# Mutating a nanobody against a Rhodonellum DUF3024 protein

The starting design was a 126-residue nanobody modelled against a DUF3024 domain-containing protein from Rhodonellum. All structures and binding outcomes here were computed, not measured.

Target: MEFNPFHLREIQSILNPWLEEKRPPVELREEMDLQCTIKDQNIVLEEISPSFRSPTIKLTIPLAKITFVNAKNEWKIYWMRASGKWELYKPDKKISTLEEILKEISDDPYGCFFG

Starting design: QVQLVESGGGLVQAGGSLRLSCAASGRTFRTRSVGWFRQAPGKEREIVGAIRIYFGNTYYADSVRGRVTISRDYAQNTVYLQMNSLKPEDTAVYYCAATEQHVRLRDLTEDDFEYWGQGTQVTVSS

Folding the sequences together gives this model.
């Protein structure tokens, strides 16, 4: 199930400016960059960096997943564990909107996303 | 190749403060994280904390949380360890270490670090 085009455009209008603020300057993007992919009502934030052992190979490292759950009309946030599995992110405060979610990811108070 | 040089160690009275510096040179633009470690006499080396260089996020071991701050000057390729309210049990050789590996700060272990400084002695007198 995918976002309809109207909902997708609304999401991108919020997501794209946030992503550009978090991305490094253009001249540093060969060494580290960020991207978001949207598929099946998931927004996945990923870090793109050269492989340590084979620098001509770029690795894509998942950092956060933001899922819209139609049945509950709500967003869920996941972070990537060392096990390679997504874990539900449960902060001590209520976070409801995409804007609030992106701010929480930016602040990263528990070191789950960027740390 | 990254070279690390610690400085700022010395003798300090209990309750005092000290700031250690870790100056990096070489191919530093790939460094993902810098960690601070310490080894007290007769004890195993332990992590004090770590910082994600680009984003500035930090992690601190429970034994020092609230008393230390790790910061960086990205332009100067330098990482700092500010230590406050120092105790005799903080006496140790302090090391900085750097890694290019994609490991979360909270999951870092000694084996994740490719580059190490030679260490600087911190002695806290009672």

Numbering is sequential along each chain and follows no antibody scheme. Mutated positions always belong to the binder, and the partners they touch to the target.

In CDR1, binder Arg30 and Arg32 formed salt bridges with target Glu31 and Glu47, respectively. In CDR2, Arg52 also paired with Glu47, while Tyr54 and Phe55 covered a target patch including Pro24, Met32, Leu34 and Phe114. CDR3 reached target Phe52, Trp79 and the C-terminal stretch ending at Gly115. This design was the first reference, meaning the best so far, from which each mutant was made.

## F29L and N57G

The F29L/N57G mutant was predicted to bind the target worse. Phe29 had rested against target Glu31, and Asn57 had hydrogen-bonded to Asp108 and touched Phe114. Neither replacement held a steady contact, and the pose shifted. Either loss could have mattered, and neither mutation was kept.

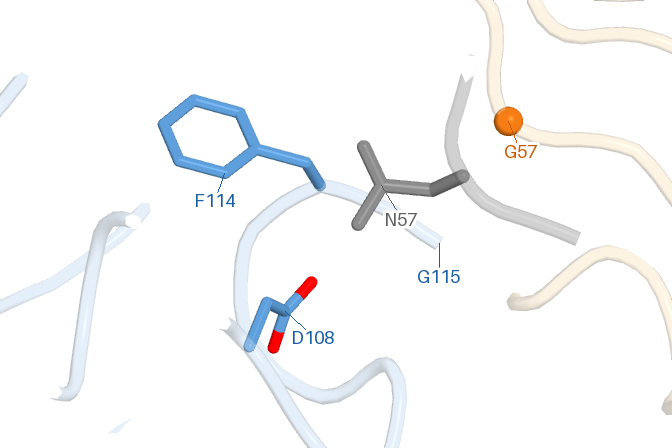
N57G near target Asp108, Phe114 and Gly115, with the old side chain in gray, the new residue in orange and target residues in blue. Only one of the repeated predictions is pictured each time, with dashes for its possible hydrogen bonds; the text goes by what most predictions agree on, which may be fewer bonds.

## R52N and H102R

With R52N and H102R, modelled binding was far stronger than for the reference. Asn52 gave up the salt bridge to target Glu47 but kept the hydrogen bond to the Phe114 backbone. Arg102 took over the pairing with Glu47, dropping histidine's bond to the Pro50 backbone while staying against Ile61. As the pose shifted, binder Tyr54 replaced Phe29 and Arg30 at target Glu31. Supplying the charge from CDR3 may have allowed a better fit, though neither mutation was tested alone. This mutant became the reference.

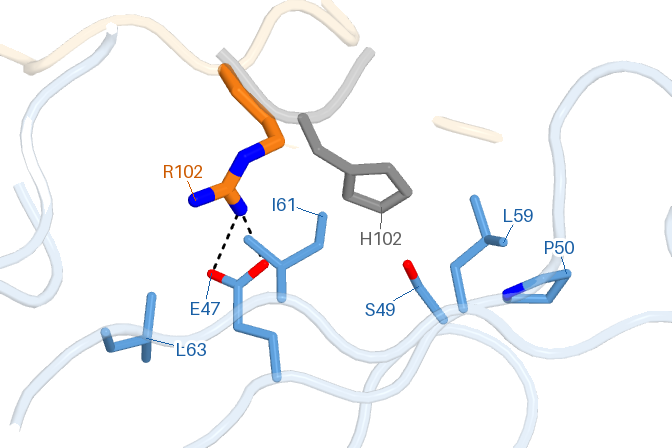
H102R near target Glu47, Pro50, Ile61 and Leu63.

## N52Y and N57E

Adding N52Y and N57E was predicted to make binding far weaker. Asn52 had bonded to the target's Phe114 backbone, and Asn57 to Lys22 and the Ser106 backbone. The mutant could not be placed reliably, so crowding by tyrosine or repulsion between glutamate and target Asp107 and Asp108 remained conjecture. Both asparagines stayed.

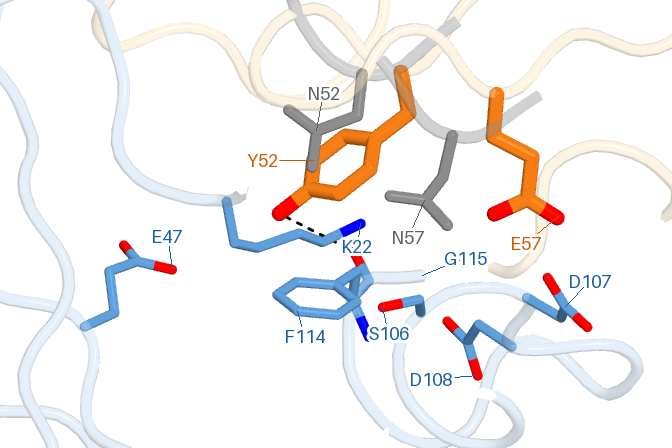
N57E and N52Y near target Lys22, Ser106, Asp108 and Phe114.

## R32V and F55I

Relative to the reference, R32V with F55I made the computed interaction far weaker. No dependable pose emerged. Valine could not reproduce Arg32's salt bridge to target Glu47, and isoleucine probably fitted the Met32, Leu34 and Phe114 patch less well than a flat ring. The pair was dropped.

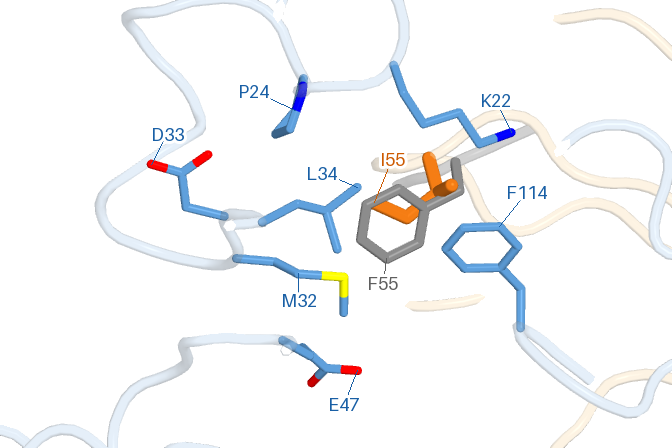
F55I near target Pro24, Met32, Leu34 and Phe114.

## Y54M and F55A

The binder carrying Y54M and F55A showed a large loss of predicted affinity. In a shifted pose, Met54 lost tyrosine's contacts with target Leu28 and Glu31 and moved toward Leu34 and Glu47. Ala55 retained only Phe114 from the phenylalanine's packing partners. Methionine apparently could not make up for the missing rings, and the reference stood.

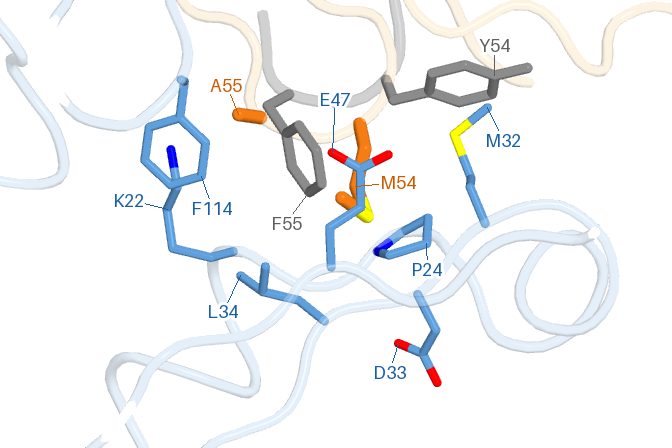
Y54M and F55A near target Met32, Leu34, Glu47 and Phe114.

## R30M and I53R

R30M and I53R yielded a far looser binder in the model. Position 30 moved from target Phe52 to Glu31. Ile53 had only grazed Leu28, whereas Arg53 reached Met32, Ser49 and, through a salt bridge, Glu47. The pose shifted, however, and binder Tyr54 left Glu31, so the new contacts may have displaced a better arrangement. Neither mutation was kept.

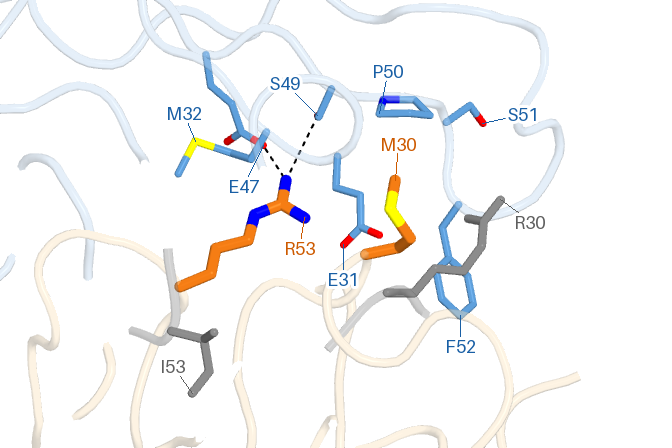
R30M and I53R near target Glu31, Glu47, Ser49 and Phe52.

## N52E and Y54H

The N52E/Y54H mutant was predicted to bind far worse. Glu52 lost the bond to the target's Phe114 backbone, plausibly because a carboxylate cannot donate a hydrogen bond as asparagine and arginine can. His54 touched Met32 but no longer Leu28 or Glu31. The reference was unchanged.

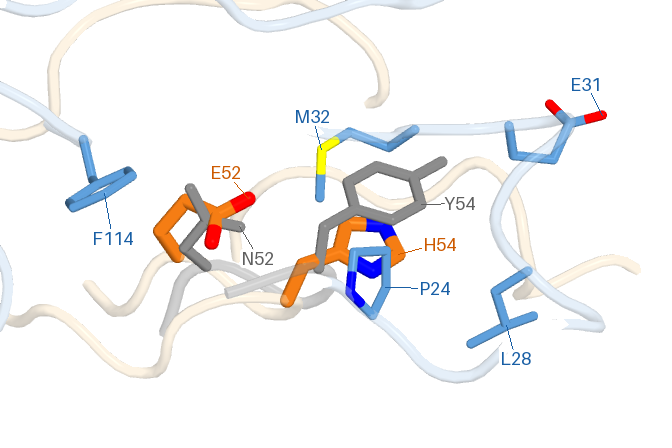
Y54H and N52E near target Leu28, Glu31, Met32 and Phe114.

## R104V and L105Y

With R104V and L105Y, modelled binding was stronger than for the reference. Arg104 had hydrogen-bonded to the target backbone at Tyr110 and Gly111; Val104 instead sat against Trp79. Tyr105 moved leucine's main-chain bond from Gly115 to Gly111 and lay across both glycines, whose exposed backbone may suit a flat ring.

Binder Arg102 also left target Glu47 and Ile61 for Leu63 and the Met80 backbone, while binder Arg32 gained a bond to the Gly115 backbone. The gain could not be assigned to either mutation alone, and both were carried forward in the new reference.

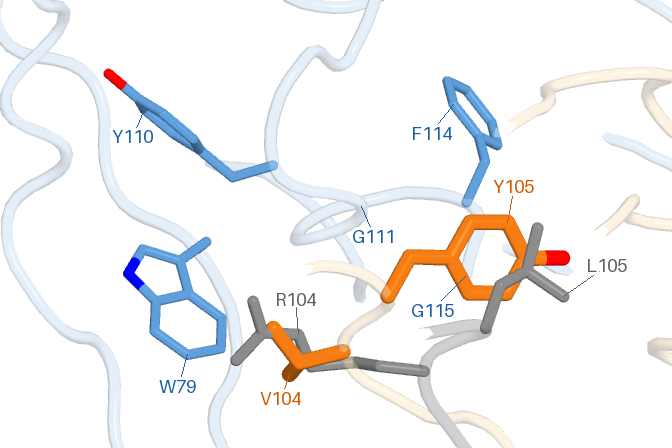
R104V and L105Y near target Trp79, Tyr110, Gly111 and Gly115.

## F55Y and Y105I

Adding F55Y and Y105I was predicted to weaken binding greatly. Tyr55 kept most of phenylalanine's packing and added a hydrogen bond to target Glu47. Ile105, however, no longer covered Gly111 and Gly115, and binder Val103 lost its main-chain bond to Gly115. A looser hold on the C-terminus was a plausible cause, although the added hydroxyl might also have been costly. Both were discarded.

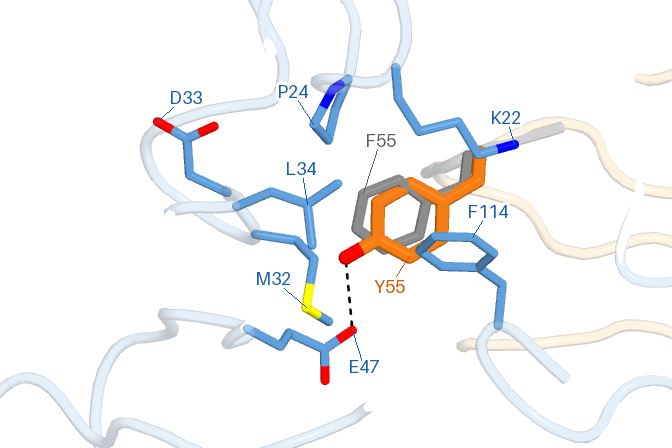
F55Y near target Met32, Leu34, Glu47 and Phe114.

## R32L and V103G

Relative to the reference, R32L with V103G made the computed interaction far weaker. No trustworthy pose was available to explain this. Leucine lacked the charge that Arg32 had offered target Glu47, and glycine may have made the loop too flexible to hold Val103's main-chain bond to Gly115. The reference stood.

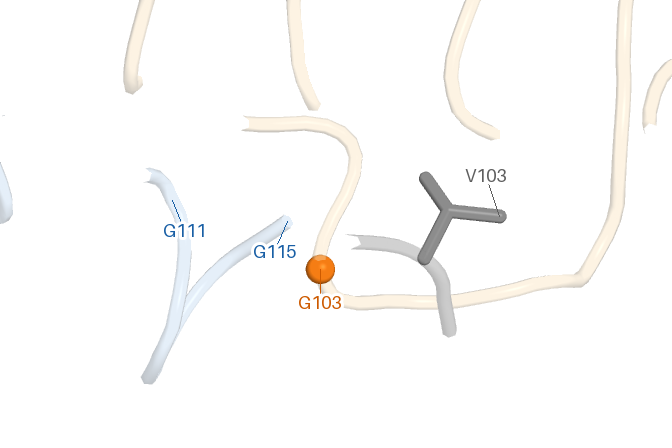
V103G near target Gly111 and Gly115, with the mutant laid onto the earlier design's pose.

## R32S and Y105T

The binder carrying R32S and Y105T showed a large drop in predicted affinity. Ser32 held neither target Glu47 nor Gly115. Thr105 bonded to the Gly111 backbone but no longer lay over it. Binder Arg102 returned to Glu47, evidently without compensating, and Val103 lost its bond to Gly115. Neither mutation was kept.

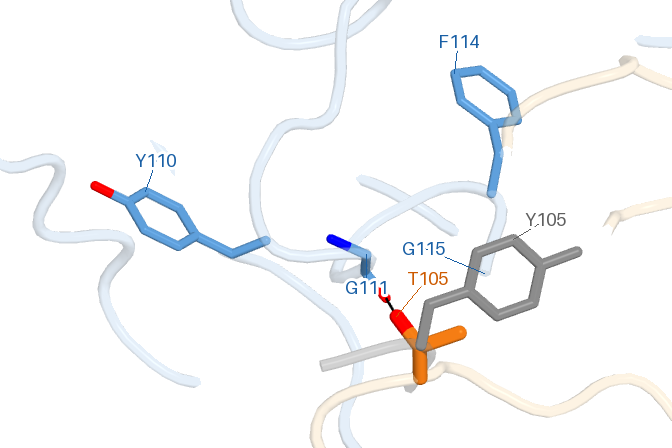
Y105T near target Tyr110, Gly111 and Gly115.

## Y54W and R102M

Y54W and R102M yielded a much looser binder in the model. Trp54 still touched target Glu31 and Met32 but lost Leu28 and the hydrogen bond to Glu31. Met102 only brushed the surface, lacking the donor groups with which arginine could engage the Met80 and Cys112 backbones. Bulk seemed a poor substitute for these polar contacts, and the pair was dropped.

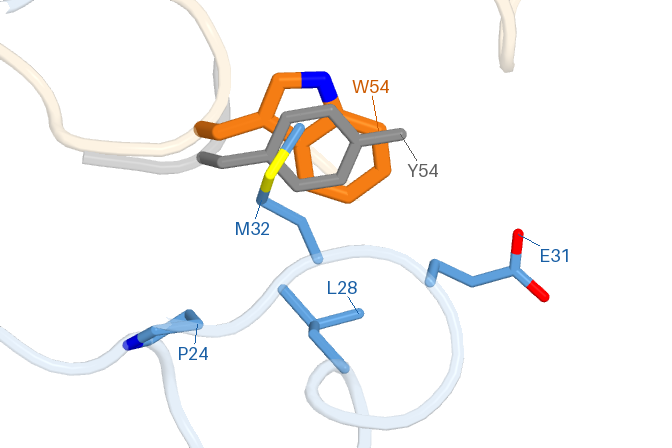
Y54W near target Leu28, Glu31 and Met32.

## R102W and Y105T

The R102W/Y105T mutant was predicted to bind far worse. Trp102 settled against target Phe113, Phe114 and Gly115 without arginine's backbone bonds, and Thr105 only skimmed the glycines that tyrosine had covered. Binder Arg32 and Val103 both lost their bonds to Gly115, perhaps because the indole intruded there. The reference was retained.

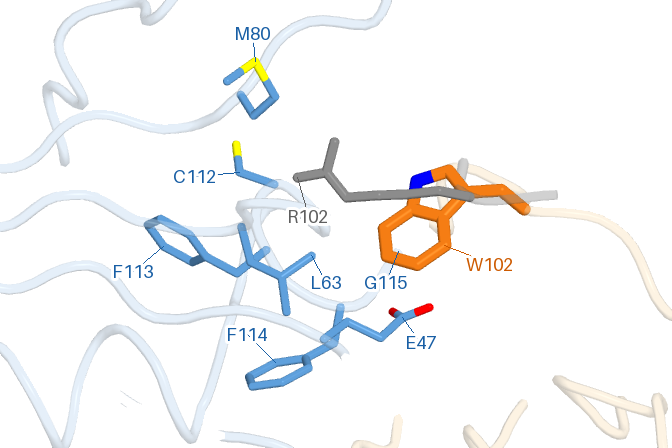
R102W near target Met80, Cys112, Phe113, Phe114 and Gly115.

## R32Y and V104N

With R32Y and V104N, modelled binding was weaker than for the reference. Tyr32 touched target Met32 and offered Glu47 a hydrogen bond in place of a salt bridge. The polar Asn104 lost valine's contact with Trp79, and binder Arg102 swung from Leu63, Met80 and Cys112 to Glu47. Any of these changes could have contributed, and neither mutation was kept.

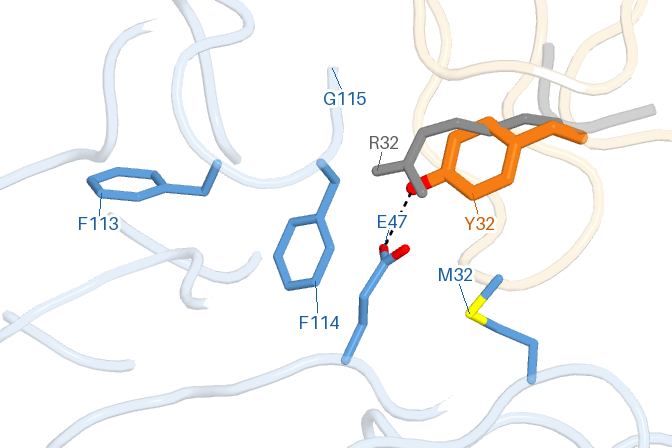
R32Y near target Met32, Glu47 and Gly115.

## R30G and Y105L

Adding R30G and Y105L was predicted to make binding weaker. Gly30 lost arginine's bond to the target's Pro50 backbone. Leu105 kept the main-chain bond to Gly111 but packed only against Gly115. This was consistent with a benefit from tyrosine's broader ring, though the loss at position 30 could also explain it. The reference stood.

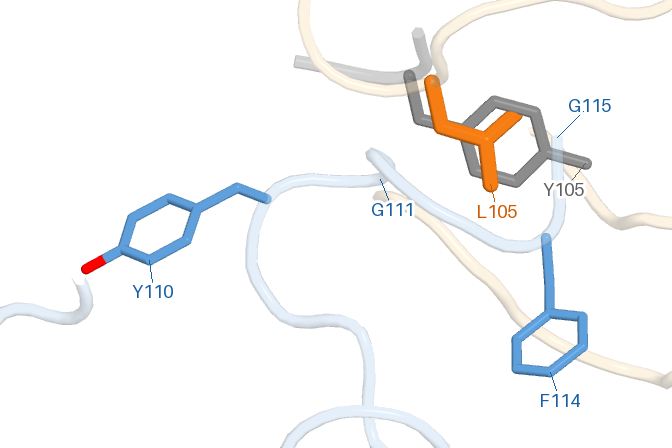
Y105L near target Tyr110, Gly111 and Gly115.

## F55D and N57Y

Relative to the reference, F55D with N57Y made the computed interaction far weaker. The mutant had no reliable pose. Aspartate probably suited the hydrophobic patch around target Met32, Leu34 and Phe114 poorly, and tyrosine may have been too large to preserve Asn57's bonds to Lys22 and Ser106. Both were discarded.

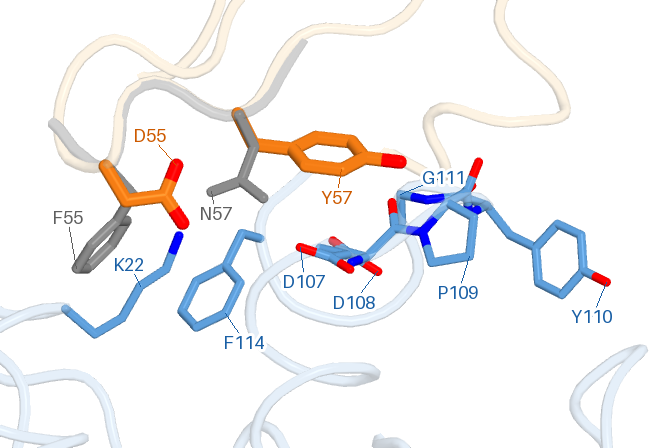
F55D and N57Y near target Lys22, Asp108 and Phe114, with the mutant laid onto the earlier design's pose.

## R30K and R32N

The binder carrying R30K and R32N showed a loss of predicted affinity. Lys30 kept its charge but lost the bond to the target's Pro50 backbone, making only glancing contacts. Asn32 preserved the bond to Gly115 but not the salt bridge to Glu47. Each seemed to reproduce only part of arginine's role, and neither was kept.

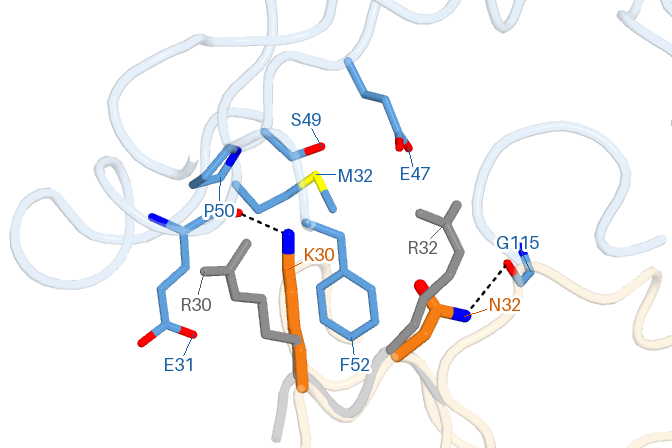
R32N and R30K near target Glu31, Glu47, Pro50 and Gly115.

## The final design and what the target favors

The best design carried R52N, H102R, R104V and L105Y. It was predicted to bind far better than the start, with a confidently modelled interface.

Final design: QVQLVESGGGLVQAGGSLRLSCAASGRTFRTRSVGWFRQAPGKEREIVGAINIYFGNTYYADSVRGRVTISRDYAQNTVYLQMNSLKPEDTAVYYCAATEQRVVYRDLTEDDFEYWGQGTQVTVSS

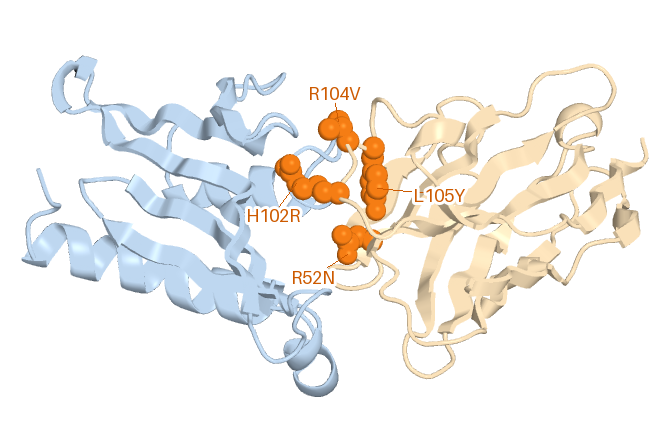
The whole final complex, with the target in pale blue, the binder in pale orange and side chains that differ from the start as orange spheres.

Because mutations came in pairs, the preferences at single positions are inferences. The predictions favored binder Tyr54 and Phe55 over the target's hydrophobic patch, with the tyrosine also bonding to Glu31. Beside them, they favored the compact amides Asn52 and Asn57, which served the target's backbone and Lys22. Arginine was preferred at binder position 32, linking target Glu47 and Gly115, and at 102, reaching the Met80 and Cys112 backbones. Further along CDR3, the favored arrangement had Val103 main-chain bonded to target Gly115, a small hydrophobic residue at 104 against Trp79, and an aromatic ring at 105 across Gly111 and Gly115.

The predictions disfavored every pair that removed binder Arg32, altered Tyr54 or Phe55, replaced Tyr105, put a hydrophobic residue at 102 or introduced an acid into CDR2. New bonds to target Glu47 were not sufficient: the favored design held that charge, the hydrophobic patch and the C-terminal backbone together.